The target is a helix-turn-helix protein from Akkermansia glycaniphila.

Target sequence: MEQKRIGLNIIGENLRRIRKSKKWTQTALIAHCQIMGWQLSRESLAKVETGLRRVNDAEVCLFAKVLRCPIDALMEGADEFLLAVARHGPDVS

Starting nanobody, numbered sequentially along the chain: QVQLQESGGGLVQAGGSLRLSCAASGNIDDIGPMGWYRQAPGKEREFVAAIMFNGFTAYADSVKGRFTISRDNAKNTVYLQMNSLKPEDTAVYYCASRGRKYWGQGTQVTVSS

Folding the sequences together gives this model.
């Protein structure tokens, strides 16, 4: 049986897709973040895009601003993954 | 635009297994997360399993432990391995991509008791 992978965010795949649709490399996206005052490293972006790093609500907004896309575009198709990502509530620790 | 083609459906006895496939074509950058939904007669279409490009999966509670979704990114194809099938799994199974944006035509799965 293949082991289930646990994702830490719901936006990473859409973020990667939207970035690629603009023909931006990860380095280009980071440059735009830095112009806005957001010191996001390329390593952190790579982890976000692969689901290996949590993303908070402010970061979702900043990604949408950098990409000039609606927040909904980052959330598209995520409904089926919400419970899997969210199940690490305070009562579990 | 993305086109989805399901295959692998059929008739199987309870306790048996089937493997569904869904090949995506068209604008590859538009595929996004892929998944399976099913619709039994007289019921609403319900979520079965989904997988992201990066391999992250989600399952409906009713199929956990029995169904496994996987993805071959080189072929833009997702698979649904369905084990320990029950008559309640009888439905038309639909492949979807980019959440619920693109749909295949469906493949019938019938599980006899």

All structures and changes in binding described here are computational predictions, not experimental observations.

With p.Arg100Glu in the nanobody's CDR3, the modelled interface deteriorates. Arg100 forms a salt bridge with the target's Glu80, whereas glutamate finds no steady partner, probably because it now faces a charge like its own. The hydrogen bond from framework Tyr37 to Glu80 also disappears. A new salt bridge from binder Arg71 to target Glu13 does not make up the difference, and the starting design remains the parent.

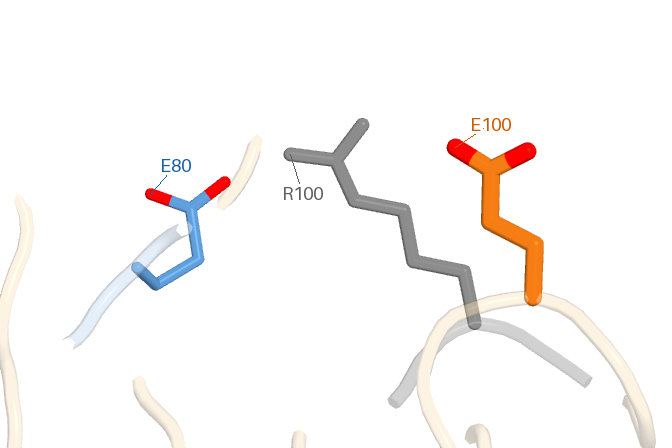
Binder substitution p.Arg100Glu beside target Glu80, with the old side chain in gray, the new one in orange and target residues in blue. Throughout, dashed lines are the polar contacts of just the one model drawn; the text goes by what most predictions agree on, which may be fewer bonds.

Putting lysine at the same position, p.Arg100Lys, leaves the modelled interface essentially unchanged. Lysine keeps the salt bridge to target Glu80, which suggests that a positive charge on a long side chain matters more here than arginine's particular shape. The parent keeps its arginine.

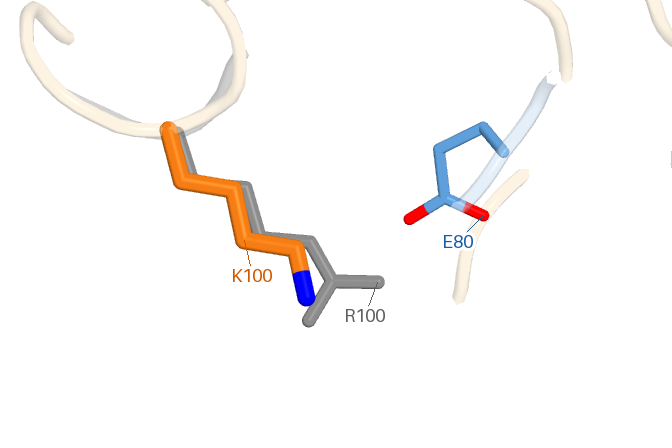
Binder substitution p.Arg100Lys with target Glu80.

The CDR2 pair p.Phe53Leu/p.Gly55Ser makes little difference to the modelled interface. Like phenylalanine, Leu53 rests against target Glu13 and hydrogen bonds to it through the backbone, while Ser55 only grazes target Arg5, as glycine does. Binder Asp29 gains contact with target Lys20, and binder Phe56 loses contact with Arg5. Neither substitution is carried forward.

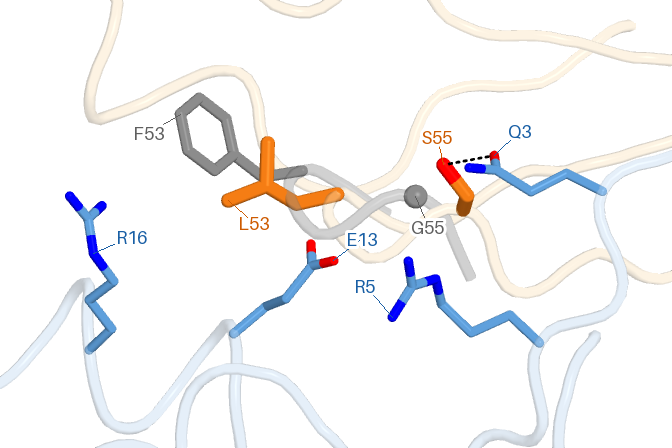
Substitutions p.Phe53Leu/p.Gly55Ser near target Gln3, Arg5, Glu13 and Arg16.

In CDR1, p.Pro33Ser improves the modelled interface. Proline simply lies against Glu13, on a target helix. Serine makes a backbone hydrogen bond to that residue and also packs against target Phe81. Proline has no backbone NH, so replacing it plausibly supplies the donor that the glutamate can use. This variant becomes the parent.

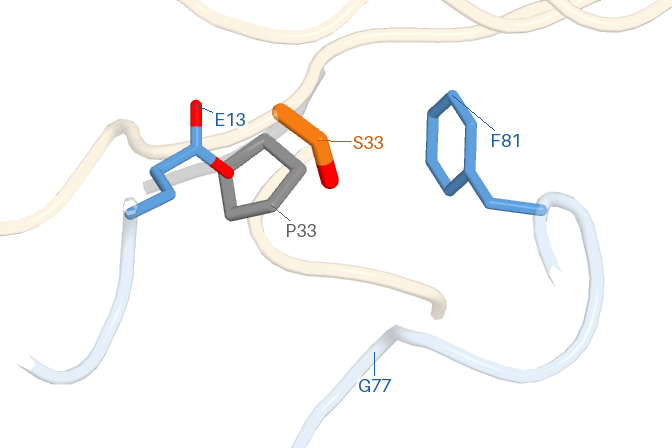
Substitution p.Pro33Ser with target Glu13, Gly77 and Phe81.

The modelled interface deteriorates sharply with p.Ser33Thr/p.Arg100Leu. Thr33 preserves serine's contacts and adds a side-chain hydrogen bond to target Glu13, but uncharged Leu100 cannot maintain the salt bridge to target Glu80. Binder Arg98 also shifts from target Glu76 and Arg17 toward Ile10, Glu13 and Asn14. The missing charge at position 100 is a likely culprit, given the earlier variants there, although the two substitutions are not separated.

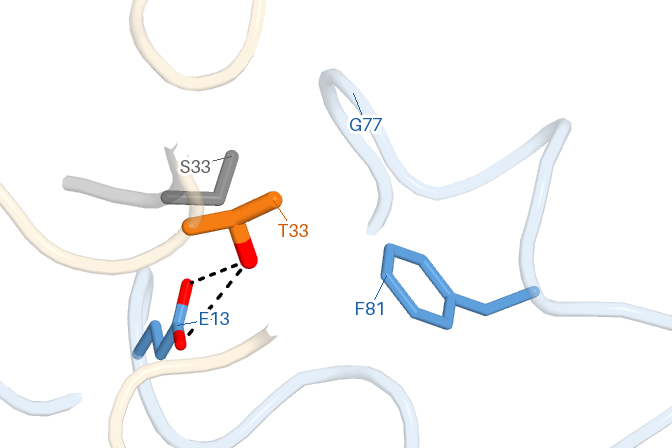
Substitution p.Ser33Thr with target Glu13, Gly77 and Phe81.

After p.Gly32Asn in CDR1, the modelled interface is about as good as before. Asparagine packs against target Glu13, which glycine hardly reaches, and binder Ser33 and Arg98 gain polar contacts with the same glutamate. Meanwhile, binder Asn54 stops packing against target Thr50, and Arg98 leaves target Arg17. The gains and losses seem to cancel, so the parent stands.

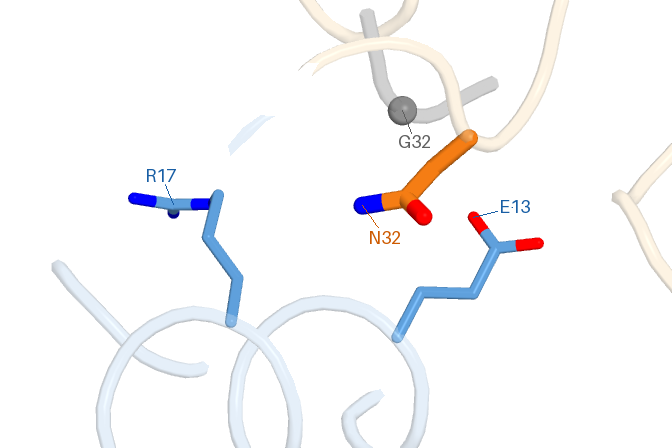
Substitution p.Gly32Asn with target Glu13 and Arg17.

Combining p.Ala58Leu/p.Arg98Tyr, in CDR2 and CDR3 respectively, makes the modelled interface deteriorate severely. In the parent, Ala58 sits against target Phe81, and Arg98 forms a salt bridge with target Glu76 despite lying near the positive Arg17. The variant cannot be placed on the target with confidence, so its contacts offer no explanation. Crowding at position 58 and lost charge at 98 are both possible causes.

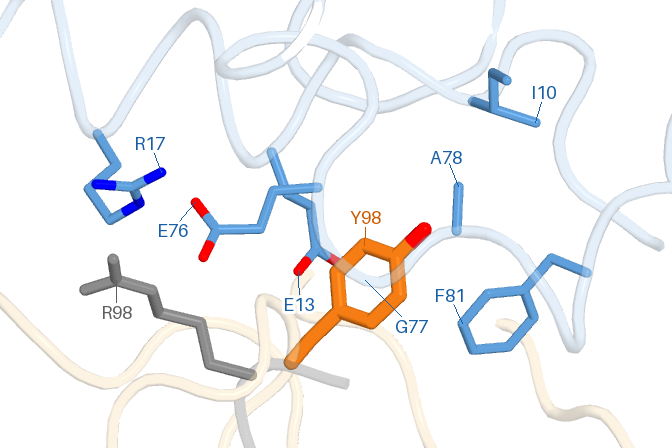
Substitution p.Arg98Tyr with target residues including Glu13, Arg17, Glu76 and Phe81.

With p.Arg98Asn alone, the modelled interface also deteriorates. The shorter, neutral side chain only brushes target Arg17, Glu76 and Gly77, and the salt bridge to Glu76 is gone. Binder Arg100 picks up a salt bridge with target Asp79, but it is not enough. Arginine's reach and charge at position 98 appear to be worth the repulsion from Arg17.

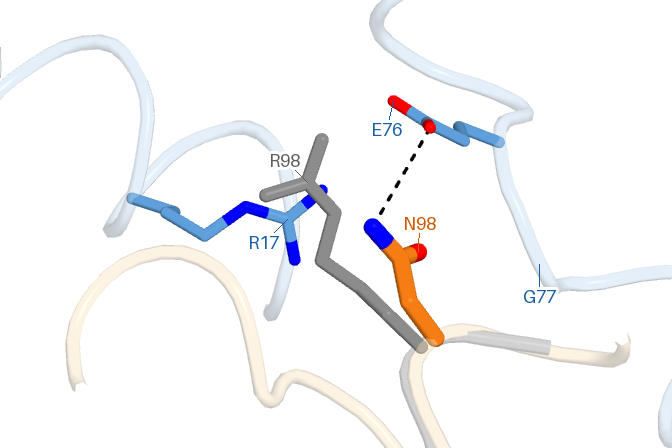
Substitution p.Arg98Asn with target Arg17, Glu76 and Gly77.

The conservative CDR2 substitution p.Met52Leu causes the modelled interface to deteriorate. Both residues pack against target Glu13 and Phe81, so the contacts do not explain the result. Branched leucine may fit this space less comfortably than flexible methionine, which stays in the parent.

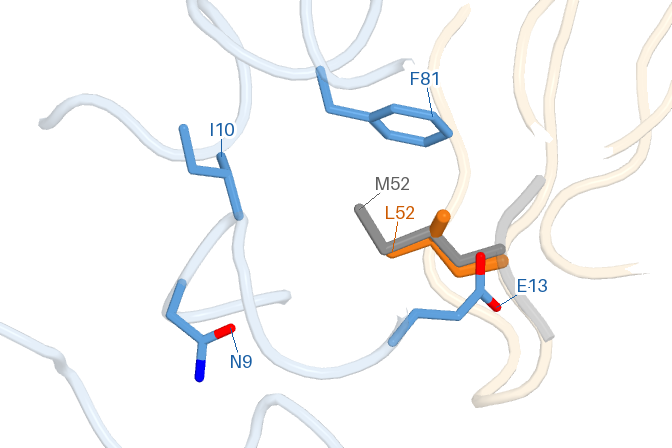
Substitution p.Met52Leu with target Asn9, Ile10, Glu13 and Phe81.

For p.Gly32Lys/p.Asn54Tyr, spanning CDR1 and CDR2, the modelled interface deteriorates. Lys32 packs against target Glu13 without forming a salt bridge. Tyr54 still touches target Thr50 but loses asparagine's hydrogen bond to its backbone. Nearby, binder Phe56 moves toward target Gly51 and away from the hydrophobic patch of Phe81, Ala84 and Val85. That lost packing may outweigh the hydrogen bonds gained by binder Ser33 and Arg98, though it cannot be pinned on either substitution.

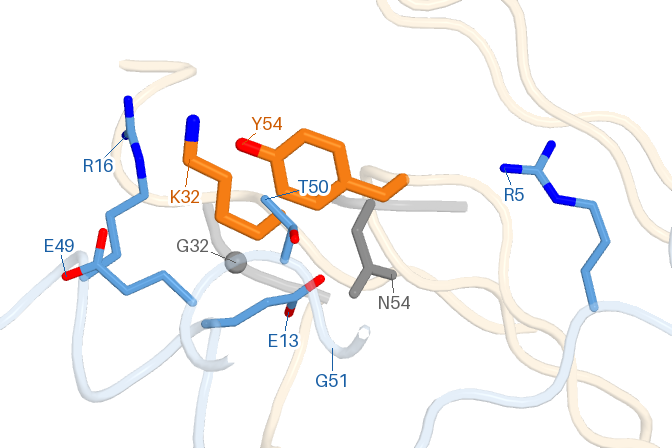
Substitutions p.Gly32Lys/p.Asn54Tyr with target residues including Arg5, Glu13, Thr50 and Gly51.

Changing adjacent CDR2 residues with p.Met52Arg/p.Phe53Leu improves the modelled interface. Arg52 retains methionine's packing against target Glu13 and Phe81 and adds a hydrogen bond to the backbone of Ile10, in a target loop. Leu53 keeps the backbone hydrogen bond to Glu13 and also packs against it, while binder Asn54 loses its packing on target Thr50. Arginine's long stem and polar tip plausibly suit this partly greasy, partly acidic site, but the credit belongs to the pair. Both enter the new parent.

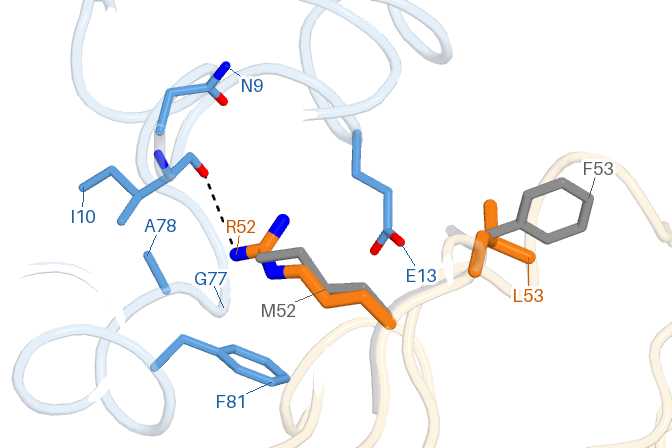
Substitutions p.Met52Arg/p.Phe53Leu with target residues including Ile10, Glu13 and Phe81.

Further along CDR2, the modelled interface deteriorates with p.Gly55Leu/p.Phe56Tyr. Gly55 barely reaches target Ile6, and leucine makes no lasting contact in its place. Tyr56 keeps much of phenylalanine's packing and reaches target Arg5, but lets go of Gln3 and Val85. The added hydroxyl may suit this largely hydrophobic surface poorly, or leucine may strain a turn that favors glycine.

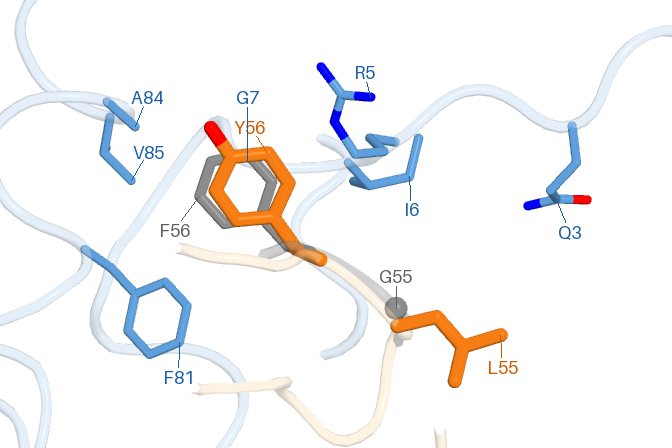
Substitutions p.Gly55Leu/p.Phe56Tyr with target residues including Gln3, Ile6, Phe81 and Val85.

Another CDR2 pair, p.Gly55Thr/p.Ala58Leu, makes the modelled interface deteriorate markedly. Thr55 only skims target Arg5. Leu58 touches target Glu80 as well as Phe81, but binder Phe56 loses its hold on Phe81. Binder Asn54 loses its hydrogen bond to the target's Thr50 backbone, and Arg52 switches from the backbone of Ile10 to that of Asn9. The larger residues appear to displace the loop. Both variants containing Leu58 fare badly, although neither tests it alone.

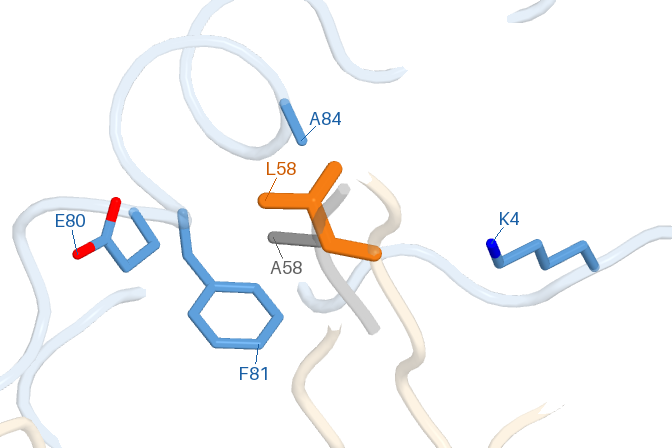
Substitution p.Ala58Leu with target Lys4, Glu80, Phe81 and Ala84.

Back in CDR1, p.Asp29Asn improves the modelled interface. Aspartate forms a salt bridge with target Lys20. Asparagine gives that up to pack against Arg17, on the same target helix, and hydrogen bond to its backbone. Unlike a carboxylate, an amide can donate a hydrogen bond to a backbone carbonyl, and this close fit may be worth more than an exposed charge pair. Asn29 joins the parent.

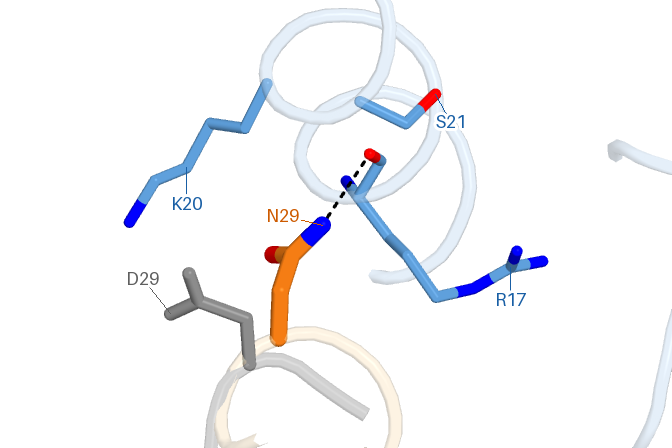
Substitution p.Asp29Asn with target Arg17, Lys20 and Ser21.

The aromatic CDR2 pair p.Arg52Phe/p.Gly55Trp makes the modelled interface deteriorate steeply. In the current parent, Arg52 forms a salt bridge with target Glu13 as well as its hydrogen bond to the Ile10 backbone. Phenylalanine packs into the site but can supply neither. Trp55 spreads across target Arg5, Ile6, Gly7 and Gly51 and hydrogen bonds to the Thr50 backbone, yet binder Tyr37 loses target Glu80, and Asn29 stops packing against Arg17. The added surface apparently cannot replace these anchors.

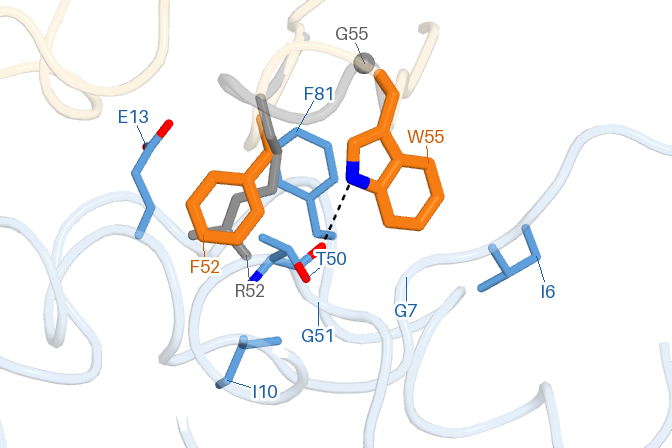
Substitutions p.Arg52Phe/p.Gly55Trp with target residues including Ile6, Ile10, Glu13, Thr50 and Phe81.

With p.Arg52Lys, the modelled interface deteriorates. Lysine still packs against target Glu13 and Phe81, but makes neither the salt bridge nor the hydrogen bond to the Ile10 backbone, and binder Asn54 slips off target Ile6. In contrast to position 100, a positive charge alone seems insufficient. Arginine's broad guanidinium group probably reaches both partners in a way lysine's amine cannot.

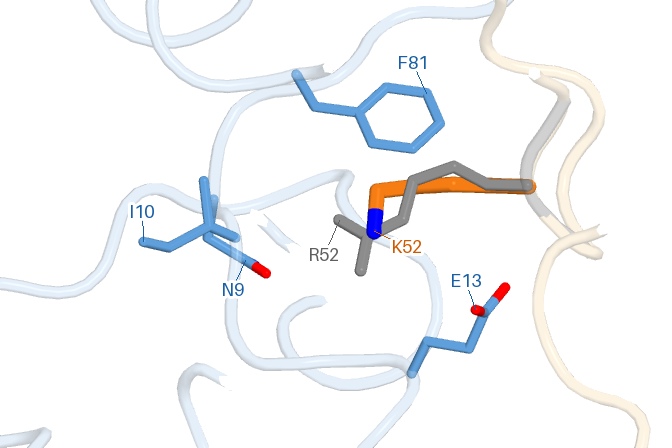
Substitution p.Arg52Lys with target Asn9, Ile10, Glu13 and Phe81.

In CDR3, p.Gly99Arg causes a large deterioration of the modelled interface. Glycine only just touches target Gly77, whereas arginine packs against Asp79 and Glu80 and forms salt bridges with both. However, neighboring binder Arg100 loses its own bridge to Glu80. The arginines may compete for that partner, or the loop may need glycine's flexibility. The contacts alone do not account for so large a drop.

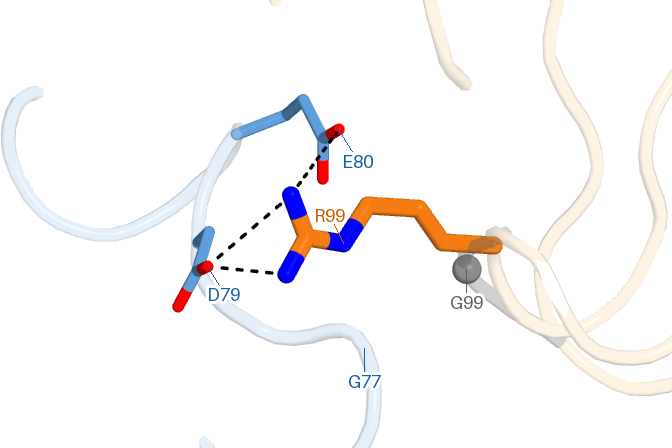
Substitution p.Gly99Arg with target Gly77, Asp79 and Glu80.

The modelled interface deteriorates with p.Asp30Ser/p.Leu53Phe, in CDR1 and CDR2. Serine, like aspartate, has only fleeting contact with target Arg17. Restoring Phe53 keeps the backbone hydrogen bond to target Glu13 but loses leucine's packing there, and binder Asn29 no longer packs against Arg17. Either loss could contribute, and the parent is retained.

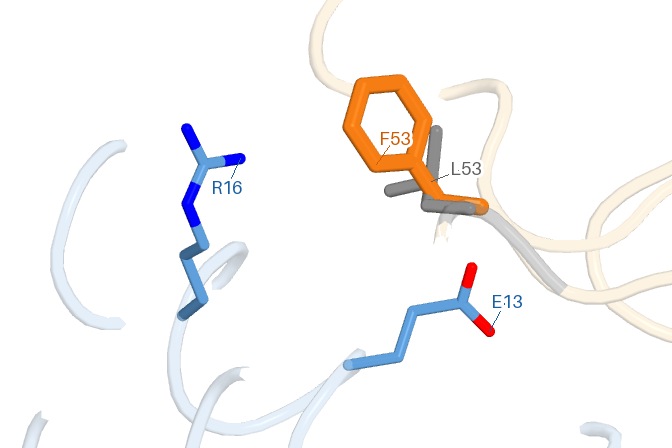
Substitution p.Leu53Phe with target Glu13 and Arg16.

The best design overall carries p.Asp29Asn/p.Pro33Ser/p.Met52Arg/p.Phe53Leu. Its modelled interface is greatly improved over the start, and the pose is predicted with confidence.

Final sequence: QVQLQESGGGLVQAGGSLRLSCAASGNINDIGSMGWYRQAPGKEREFVAAIRLNGFTAYADSVKGRFTISRDNAKNTVYLQMNSLKPEDTAVYYCASRGRKYWGQGTQVTVSS

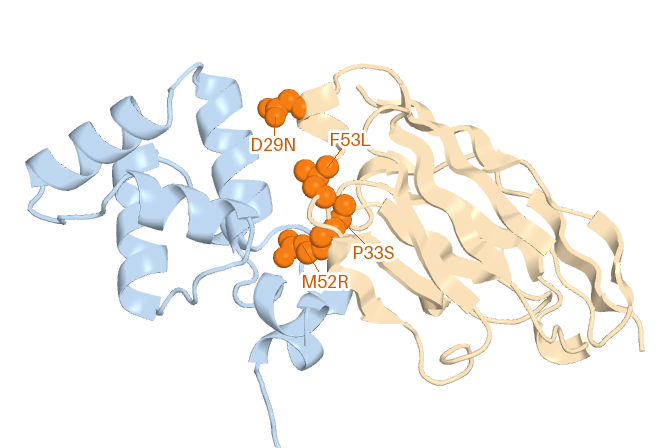
The final complex, with the target in pale blue, the binder in pale orange and side chains that differ from the start as orange spheres.

The predictions favor a binder that surrounds the target's Glu13 and Phe81. Serine at binder position 33 offers a backbone hydrogen bond to Glu13 while touching Phe81. Arginine at 52 packs against both and bonds to Glu13 and the Ile10 backbone, with Leu53 alongside. Phe56 covers the surface formed by target Ile6, Phe81, Ala84 and Val85, and the small Ala50 and Ala58 sit close against Phe81.

Around this core, the models favor a neutral amide at binder position 29 for target Arg17, Asn54 for the target backbone at Ile6 and Thr50, and Thr57 for hydrogen bonds to Gln3. The target's acidic residues call for long, positive side chains: arginine at 98 for Glu76, and arginine or lysine at 100 for Glu80, which framework Tyr37 and Phe47 also contact.

The predictions disfavor removing those charges, replacing Arg52 even with lysine, or putting arginine in place of Gly99. Bulkier residues at positions 54, 55, 56 and 58 also look risky, though they are tested only in combinations. On this target, a new contact seldom improves the modelled interface when it displaces an established one elsewhere.